# Mutating a minibinder against an Eggerthella sinensis cofactor biosynthesis protein

The binder covers a surface made of several β-strands, their adjoining loops and one side of a helix. This surface belongs to the dinitrogenase iron-molybdenum cofactor biosynthesis protein of Eggerthella sinensis, and the 73-residue minibinder meets it with helices 2 and 3.

Target sequence: MRIAVASEGLDVSPYFRHCASFTCYKIECGIIVECQNMPNPHQTPARLAAVLRELDVNTLITGTIERDTVDALRAADIDVVANQKGSARAAAEAHLAHTLIGSDEWHSDEEGRNAVEA

Starting binder: PSEEEIFEELVEQMYEELGDKLSLKEIKKYVKEFMKGFKETFGPFDSEASIKKLRKNFKALLKFLKLIFSDNN

Predicted starting complex, target first:
């Protein structure tokens, strides 16, 4: 499985649409075993979602994200964790930790609100 | 091989696969960002084992970019 982070350098991008790159972490047994920083291709949300799905990405972590984009990602069975900030790696690791504590809630939000399951 | 030699290798590989879709300037930027992210995640790539891991990770990056820039028709 993979977690993608909309990134600005090594940090979570504050804006999904204008992120410089997507940092993809491959997870095996709860451990990051691959990392690719892939440039933002500036594709439509639906096309990006399809590509991410083909790469076995099941979660996208980002800052602010538009509703239409969230809808496209969820239609492809990609979870959206919005309104994150700080280190991209730390955000991915925090999400992995939270999946064990009850992560059944919907995480996407147009207005920067986020469902937090601490 | 030195970090500069690895950089040039990766740039050449991406140019071969995506040179008709991306400028050389864009390719160099993407390779530089890839190598920076790799070092942050896994540390320096100054051993044979770490360089092999870097190349494997780069092949995955190329697969992603080829999917994005391929025609869907």
């Amino acid at each position: 499985m993979r977690i993608a982070v909309a990134s600005e350098g090594l940090d979570v991008s504050p804006y999904f649409r204008h992120c410089a790159s997507f940092t993809c972490y491959k997870i095996e047994c709860g451990i990051i075993v691959e990392c690719q920083n892939m440039p933002n291709p500036h594709q439509t949300p639906a096309r990006l979602a399809a590509v991410l799905r083909e790469l076995d990405v099941n979660t996208l972590i980002t800052g602010t994200i538009e509703r239409d984009t969230v809808d496209a990602l969820r239609a492809a069975d990609i979870d959206v964790v919005a309104n994150q900030k700080g280190s991209a790696r730390a955000a991915a690791e925090a999400h992995l930790a939270h999946t064990l504590i009850g992560s059944d809630e919907w995480h996407s939000d147009e207005e920067g609100r986020n469902a937090v399951e601490a | 091989p030195s970090e500069e030699e690895i950089f040039e290798e990766l740039v050449e590989q991406m140019y071969e696969e995506l040179g008709d879709k991306l400028s050389l300037k864009e390719i160099k930027k993407y390779v530089k960002e890839f190598m920076k992210g790799f070092k942050e995640t896994f540390g320096p790539f100054d051993s044979e084992a770490s360089i092999k891991k870097l190349r494997k990770n780069f092949k995955a990056l190329l697969k992603f970019l080829k999917l994005i820039f391929s025609d869907n028709n």

All structures and binding effects described here are computed, not measured. Each trial mutates the working design, meaning the best binder so far, and is compared with it.

## Glu40 to Ile

The model says Glu40 to Ile leaves the interface about as strong as before. This helix 2 position trades contact with the target's Leu10 for neighbouring Gly9. The binder also shifts, gaining contacts at target Asn37 and Pro39 while losing others at Val33, Glu34 and Arg89. These changes may cancel out, and Glu40 stays.

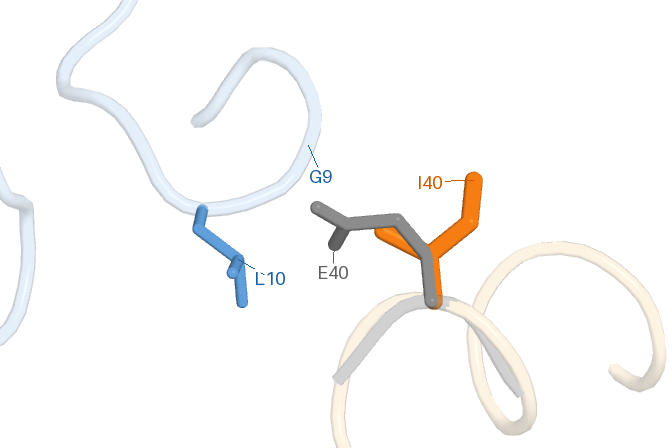
Glu40 to Ile near target Gly9 and Leu10, with the old binder laid onto the new pose, the old side chain gray, the new one orange and target residues blue. The close-ups each come from a single predicted structure, whose polar contacts are dashed; the description keeps to bonds found in a majority of the models.

## Phe64 to Arg

The bottom line on Phe64 to Arg is far poorer predicted binding. From helix 3, the phenylalanine rests in a hydrophobic patch formed by target Met38, Val51, Leu52 and Leu55. With arginine, the binder cannot be placed reliably, plausibly because burying a charge there is costly. Phe64 stays.

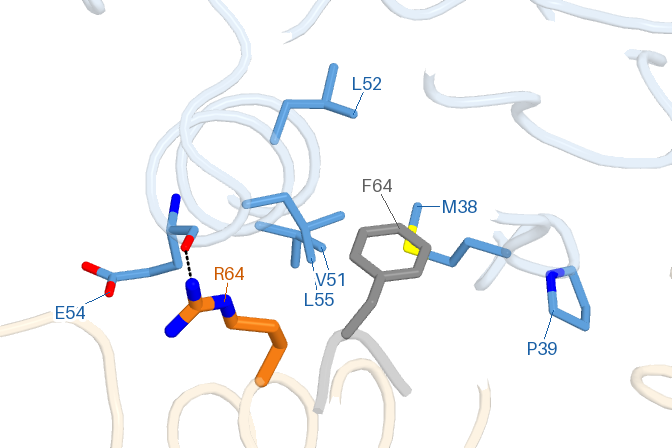
Phe64 to Arg, with target Met38, Val51, Leu52 and Leu55.

## Leu67 to Met and Phe69 to Tyr

Together, Leu67 to Met and Phe69 to Tyr leave the binder's predicted hold much as it was. On helix 3, methionine keeps leucine's contact with target Glu54 and exchanges Leu55 for Val51, one nonpolar partner for another. Neither ring at binder position 69 engages the target consistently. Neither mutation is kept.

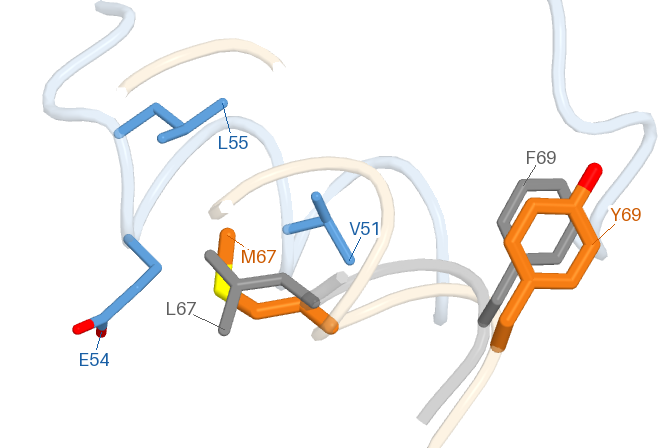
Leu67 to Met and Phe69 to Tyr, with target Val51, Glu54 and Leu55.

## Phe34 to Ile and Phe64 to Ala

The model says Phe34 to Ile with Phe64 to Ala greatly weakens the interface. Beforehand, Phe34 on helix 2 lies against target Gln36 and Phe64 fills the hydrophobic patch; afterwards, no dependable binding arrangement emerges. Emptying the patch is a likely cause, though the paired mutations cannot be separated. Both are dropped.

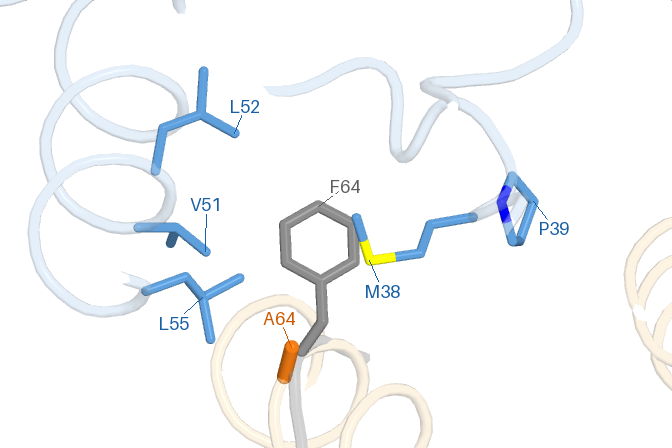
Phe64 to Ala, with the variant laid onto the earlier pose beside target Met38, Val51, Leu52 and Leu55.

## Gly37 to Leu and Thr41 to Gln

For Gly37 to Leu with Thr41 to Gln, the bottom line is improved predicted binding. Both sit on helix 2. Glycine only grazes target Cys35, whereas leucine reaches Ser21, Asn37 and Pro39. Glutamine retains threonine's contact with target Cys35 and adds Leu10, although a backbone hydrogen bond to Arg89 disappears.

The binder also repositions, and its Lys56 forms a salt bridge with target Glu34. The larger side chains may fill space along the strands, but neither can take the credit alone. Both enter the working design.

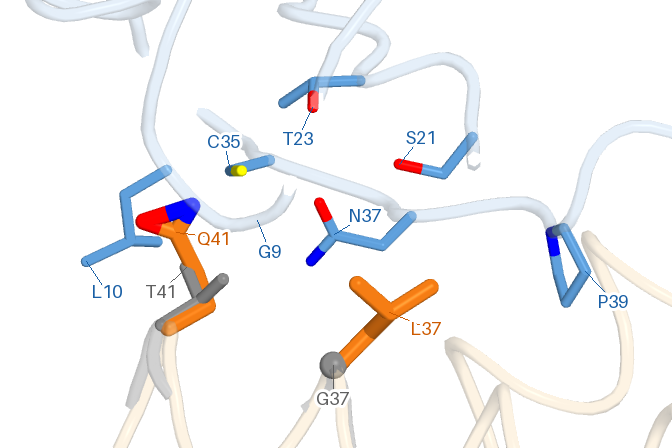
Gly37 to Leu and Thr41 to Gln, with the old binder laid onto the new pose near target Leu10, Ser21, Cys35, Asn37 and Pro39.

## Leu61 to Phe

Leu61 to Phe leaves the predicted hold looser than the working design's. Either side chain reaches from helix 3 to target Met38 and Pro39. Elsewhere, binder Gln41 gains a hydrogen bond, but binder Tyr30, Leu37 and Ile68 lose packing, suggesting that the ring disturbs the surrounding fit in this design. Leu61 stays.

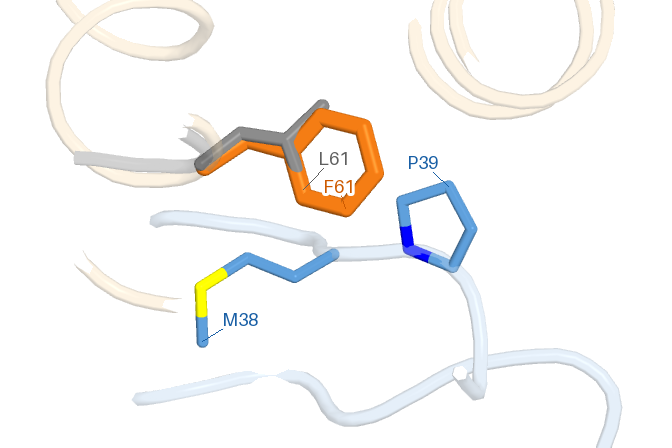
Leu61 to Phe beside target Met38 and Pro39.

## Glu40 to Lys

According to the model, Glu40 to Lys leaves interface strength essentially intact. Glutamate now only brushes the target's Gly9 and Leu10, while lysine lies against both. The closer contact and reversed charge bring no clear benefit, so the mutation is set aside.

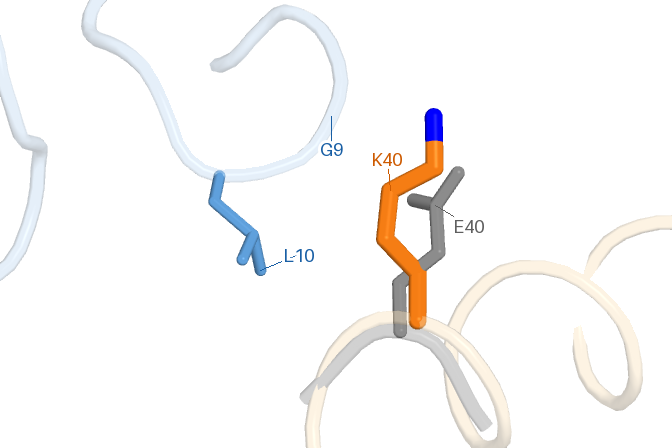
Glu40 to Lys beside target Gly9 and Leu10.

## Gln41 to Phe and Ser70 to Gln

The net result of Gln41 to Phe with Ser70 to Gln is poorer predicted binding. Phenylalanine keeps contact with target Cys35 but leaves Leu10 for Tyr25, Ile32 and Arg89, while binder Leu37 slips from target Ser21 and Pro39 toward Cys35 and Gln36. At the end of helix 3, position 70 loses its backbone hydrogen bond to target Arg47. Either mutation could be responsible, and neither is kept.

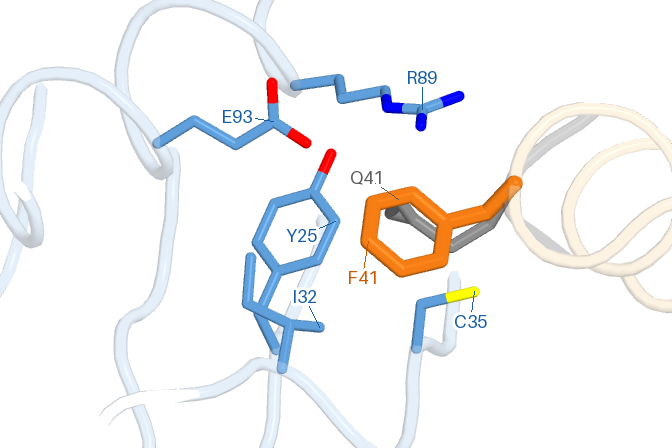
Gln41 to Phe, with the old binder laid onto the new pose near target Tyr25, Ile32, Cys35 and Arg89.

## Leu61 to His

Leu61 to His leaves the modelled hold far looser. Leucine nestles against target Met38 and Pro39, but with histidine the binder's placement becomes uncertain. A polar ring probably suits these nonpolar partners badly. The working design retains leucine.

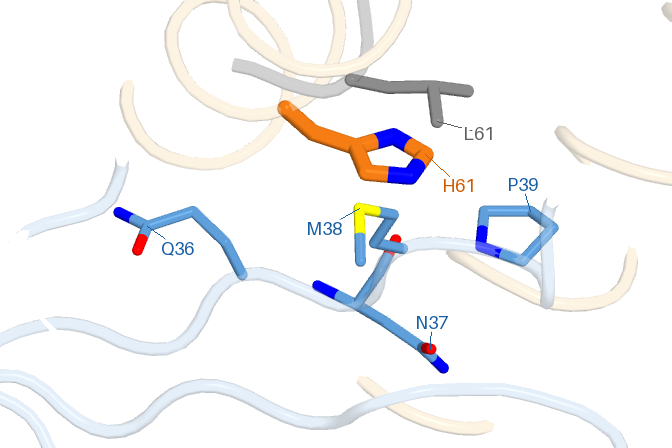
Leu61 to His, with target Gln36, Asn37, Met38 and Pro39.

## Ala60 to Lys

The model finds the interface about equally strong after Ala60 to Lys. Both residues touch target Gln36 from helix 3. Lysine brings its positive charge close to target Arg2, and repulsion may offset a hydrogen bond gained between binder Asn57 and the backbone of target Cys35. Lysine is not adopted.

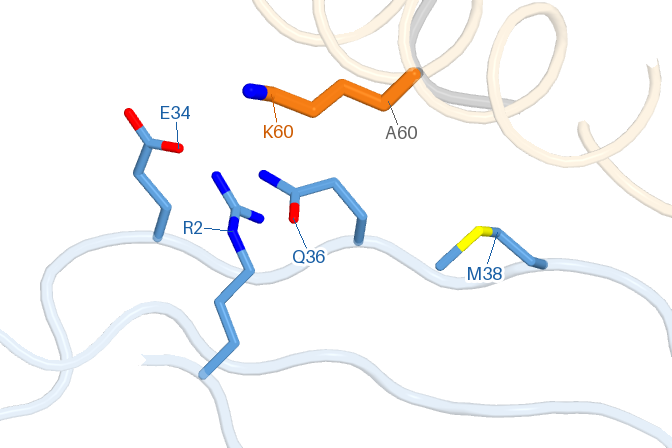
Ala60 to Lys, with target Arg2, Glu34, Gln36 and Met38.

## Ile68 to Met

The bottom line on Ile68 to Met is greatly improved predicted binding. Near the end of helix 3, isoleucine already contacts target Pro41, Gln43, Leu48 and Val51. Methionine keeps these partners and replaces a backbone hydrogen bond to Arg47 with packing against it. Binder Phe64 also reaches target Phe22, and binder Gln41 and Asn57 gain hydrogen bonds to the strand carrying target Asn37 and Cys35.

The flexible, unbranched side chain may let the whole interface settle more closely. Met68 joins the working design.

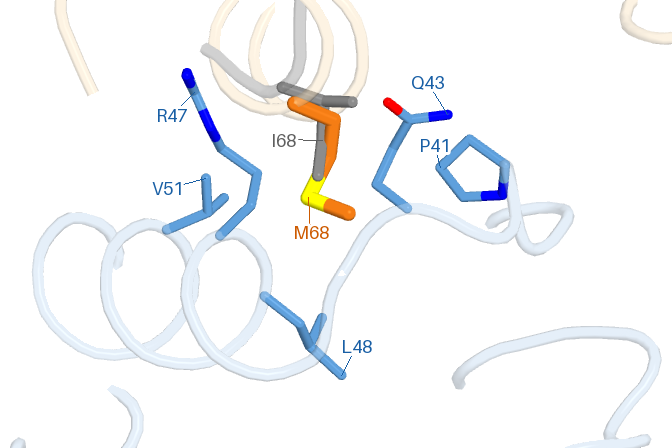
Ile68 to Met among target Pro41, Gln43, Arg47, Leu48 and Val51.

## Leu61 to Phe, alongside Met68

With Met68 in place, Leu61 to Phe leaves the predicted hold about where it was. The ring again shares leucine's partners, target Met38 and Pro39. Hydrogen bonds to target Cys35 and Arg47 are lost, but the earlier packing losses do not recur, so tolerance of the ring seems to depend on its surroundings. Leu61 stays.

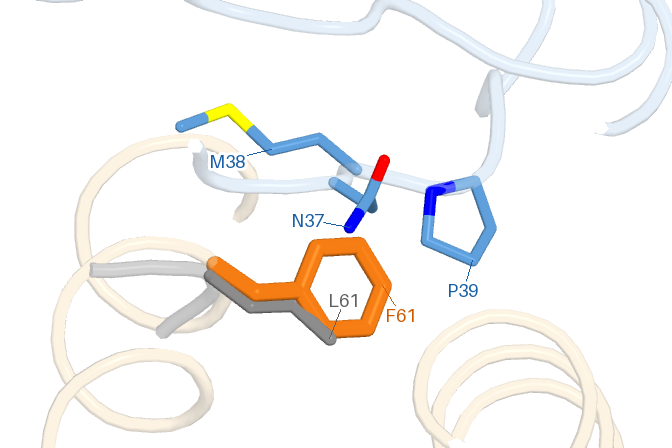
Leu61 to Phe, with target Asn37, Met38 and Pro39.

## Ser70 to Ala

The model says Ser70 to Ala leaves the interface intact. The hydrogen bond to target Arg47 comes from the binder's backbone and survives, which suggests that the serine hydroxyl is dispensable. The working design is unchanged.

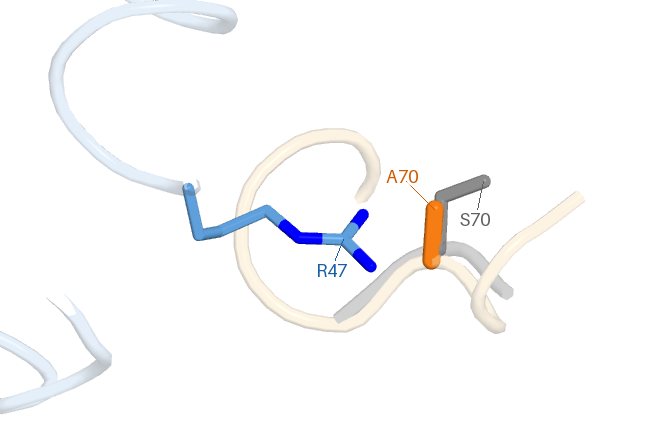
Ser70 to Ala beside target Arg47.

## Asp71 to Ser

On balance, Asp71 to Ser has little effect on predicted binding. In the loop after helix 3, either residue only skims target Arg47, so the negative charge probably contributes little. Binder Leu67 loses a backbone hydrogen bond to that arginine without evident cost. Asp71 stays.

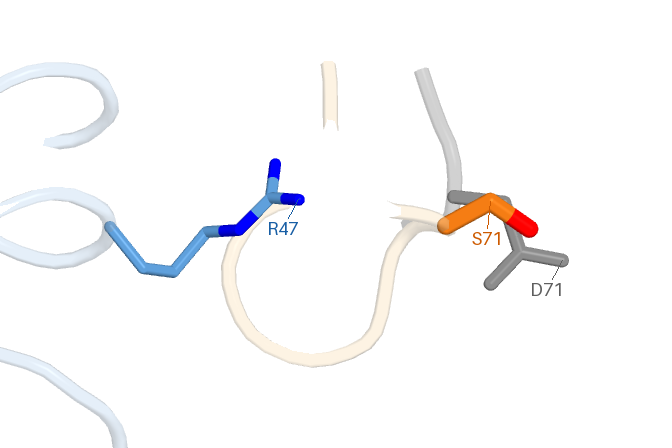
Asp71 to Ser beside target Arg47.

## Glu40 to Leu

Glu40 to Leu leaves the predicted hold tighter. Glutamate contacts target Leu10, whereas leucine covers both Gly9 and Leu10. Lysine reaches the same residues without benefit, and isoleucine is nonpolar yet gives no gain. Leucine's combination of shape and hydrophobicity may therefore matter, though those trials use earlier designs. Leu40 is carried forward.

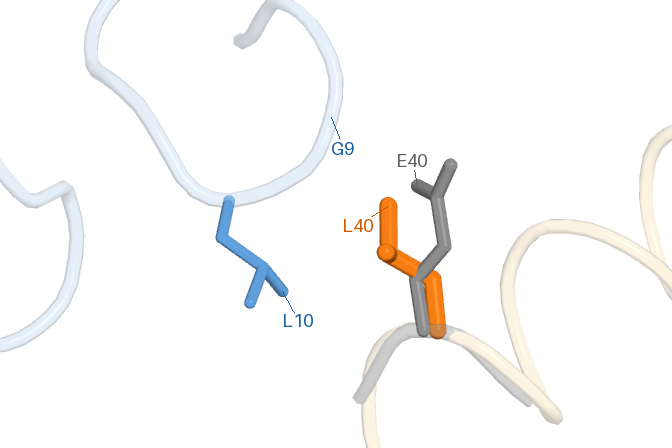
Glu40 to Leu beside target Gly9 and Leu10.

## Ala60 to Phe

The model says Ala60 to Phe strengthens the interface. Alanine reaches only target Gln36, while the ring also meets Arg2, Cys24, Met38 and Leu55. It appears to fill space between the target's strands and helix without the charge that lysine brings near Arg2. Phe60 is kept.

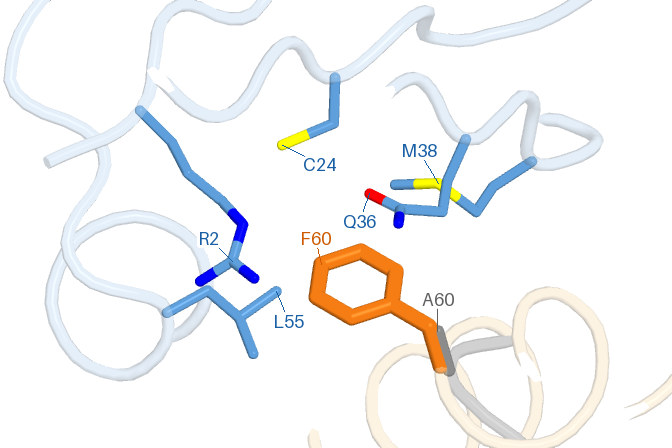
Ala60 to Phe among target Arg2, Cys24, Gln36, Met38 and Leu55.

## The final design

The best design combines Gly37 to Leu, Glu40 to Leu, Thr41 to Gln, Ala60 to Phe and Ile68 to Met. It is predicted to bind far better than the starting binder, and its interface is modelled with confidence.

Final binder: PSEEEIFEELVEQMYEELGDKLSLKEIKKYVKEFMKLFKLQFGPFDSEASIKKLRKNFKFLLKFLKLMFSDNN

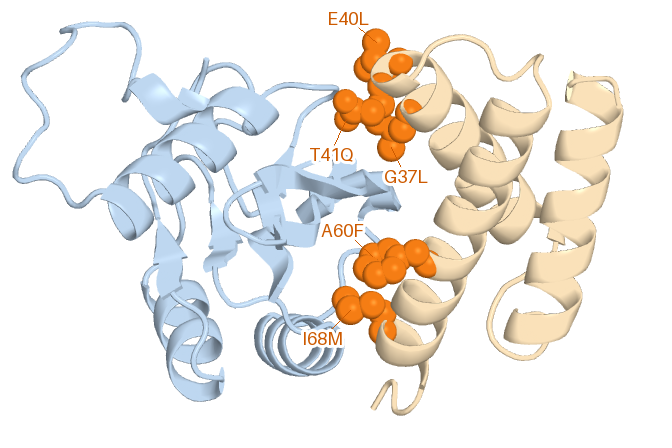
The whole final complex, with the target pale blue, the binder pale orange and side chains that differ from the start as orange spheres.

## What this target wants from a binder

The predictions favor a hydrophobic face on binder helix 3: aromatic rings at 60 and 64 against target Met38 and Leu55, leucine at 61 against Met38 and Pro39, and flexible methionine at 68 between Pro41 and the target helix. On helix 2, they favor leucine at 40 over target Gly9 and Leu10, and nonpolar Leu37 paired with hydrogen-bonding Gln41 along the strands. Binder Lys56 and Asn57 add polar links to target Glu34 and Cys35, though neither is tested by mutation.

The predictions weigh most heavily against arginine at binder position 64, histidine at 61, and removing the rings at 34 and 64 together. They also disfavor Phe41 paired with Gln70, and find Phe61 neutral at best. The modest substitutions tried at 67, 69, 70 and 71 offer no predicted gain.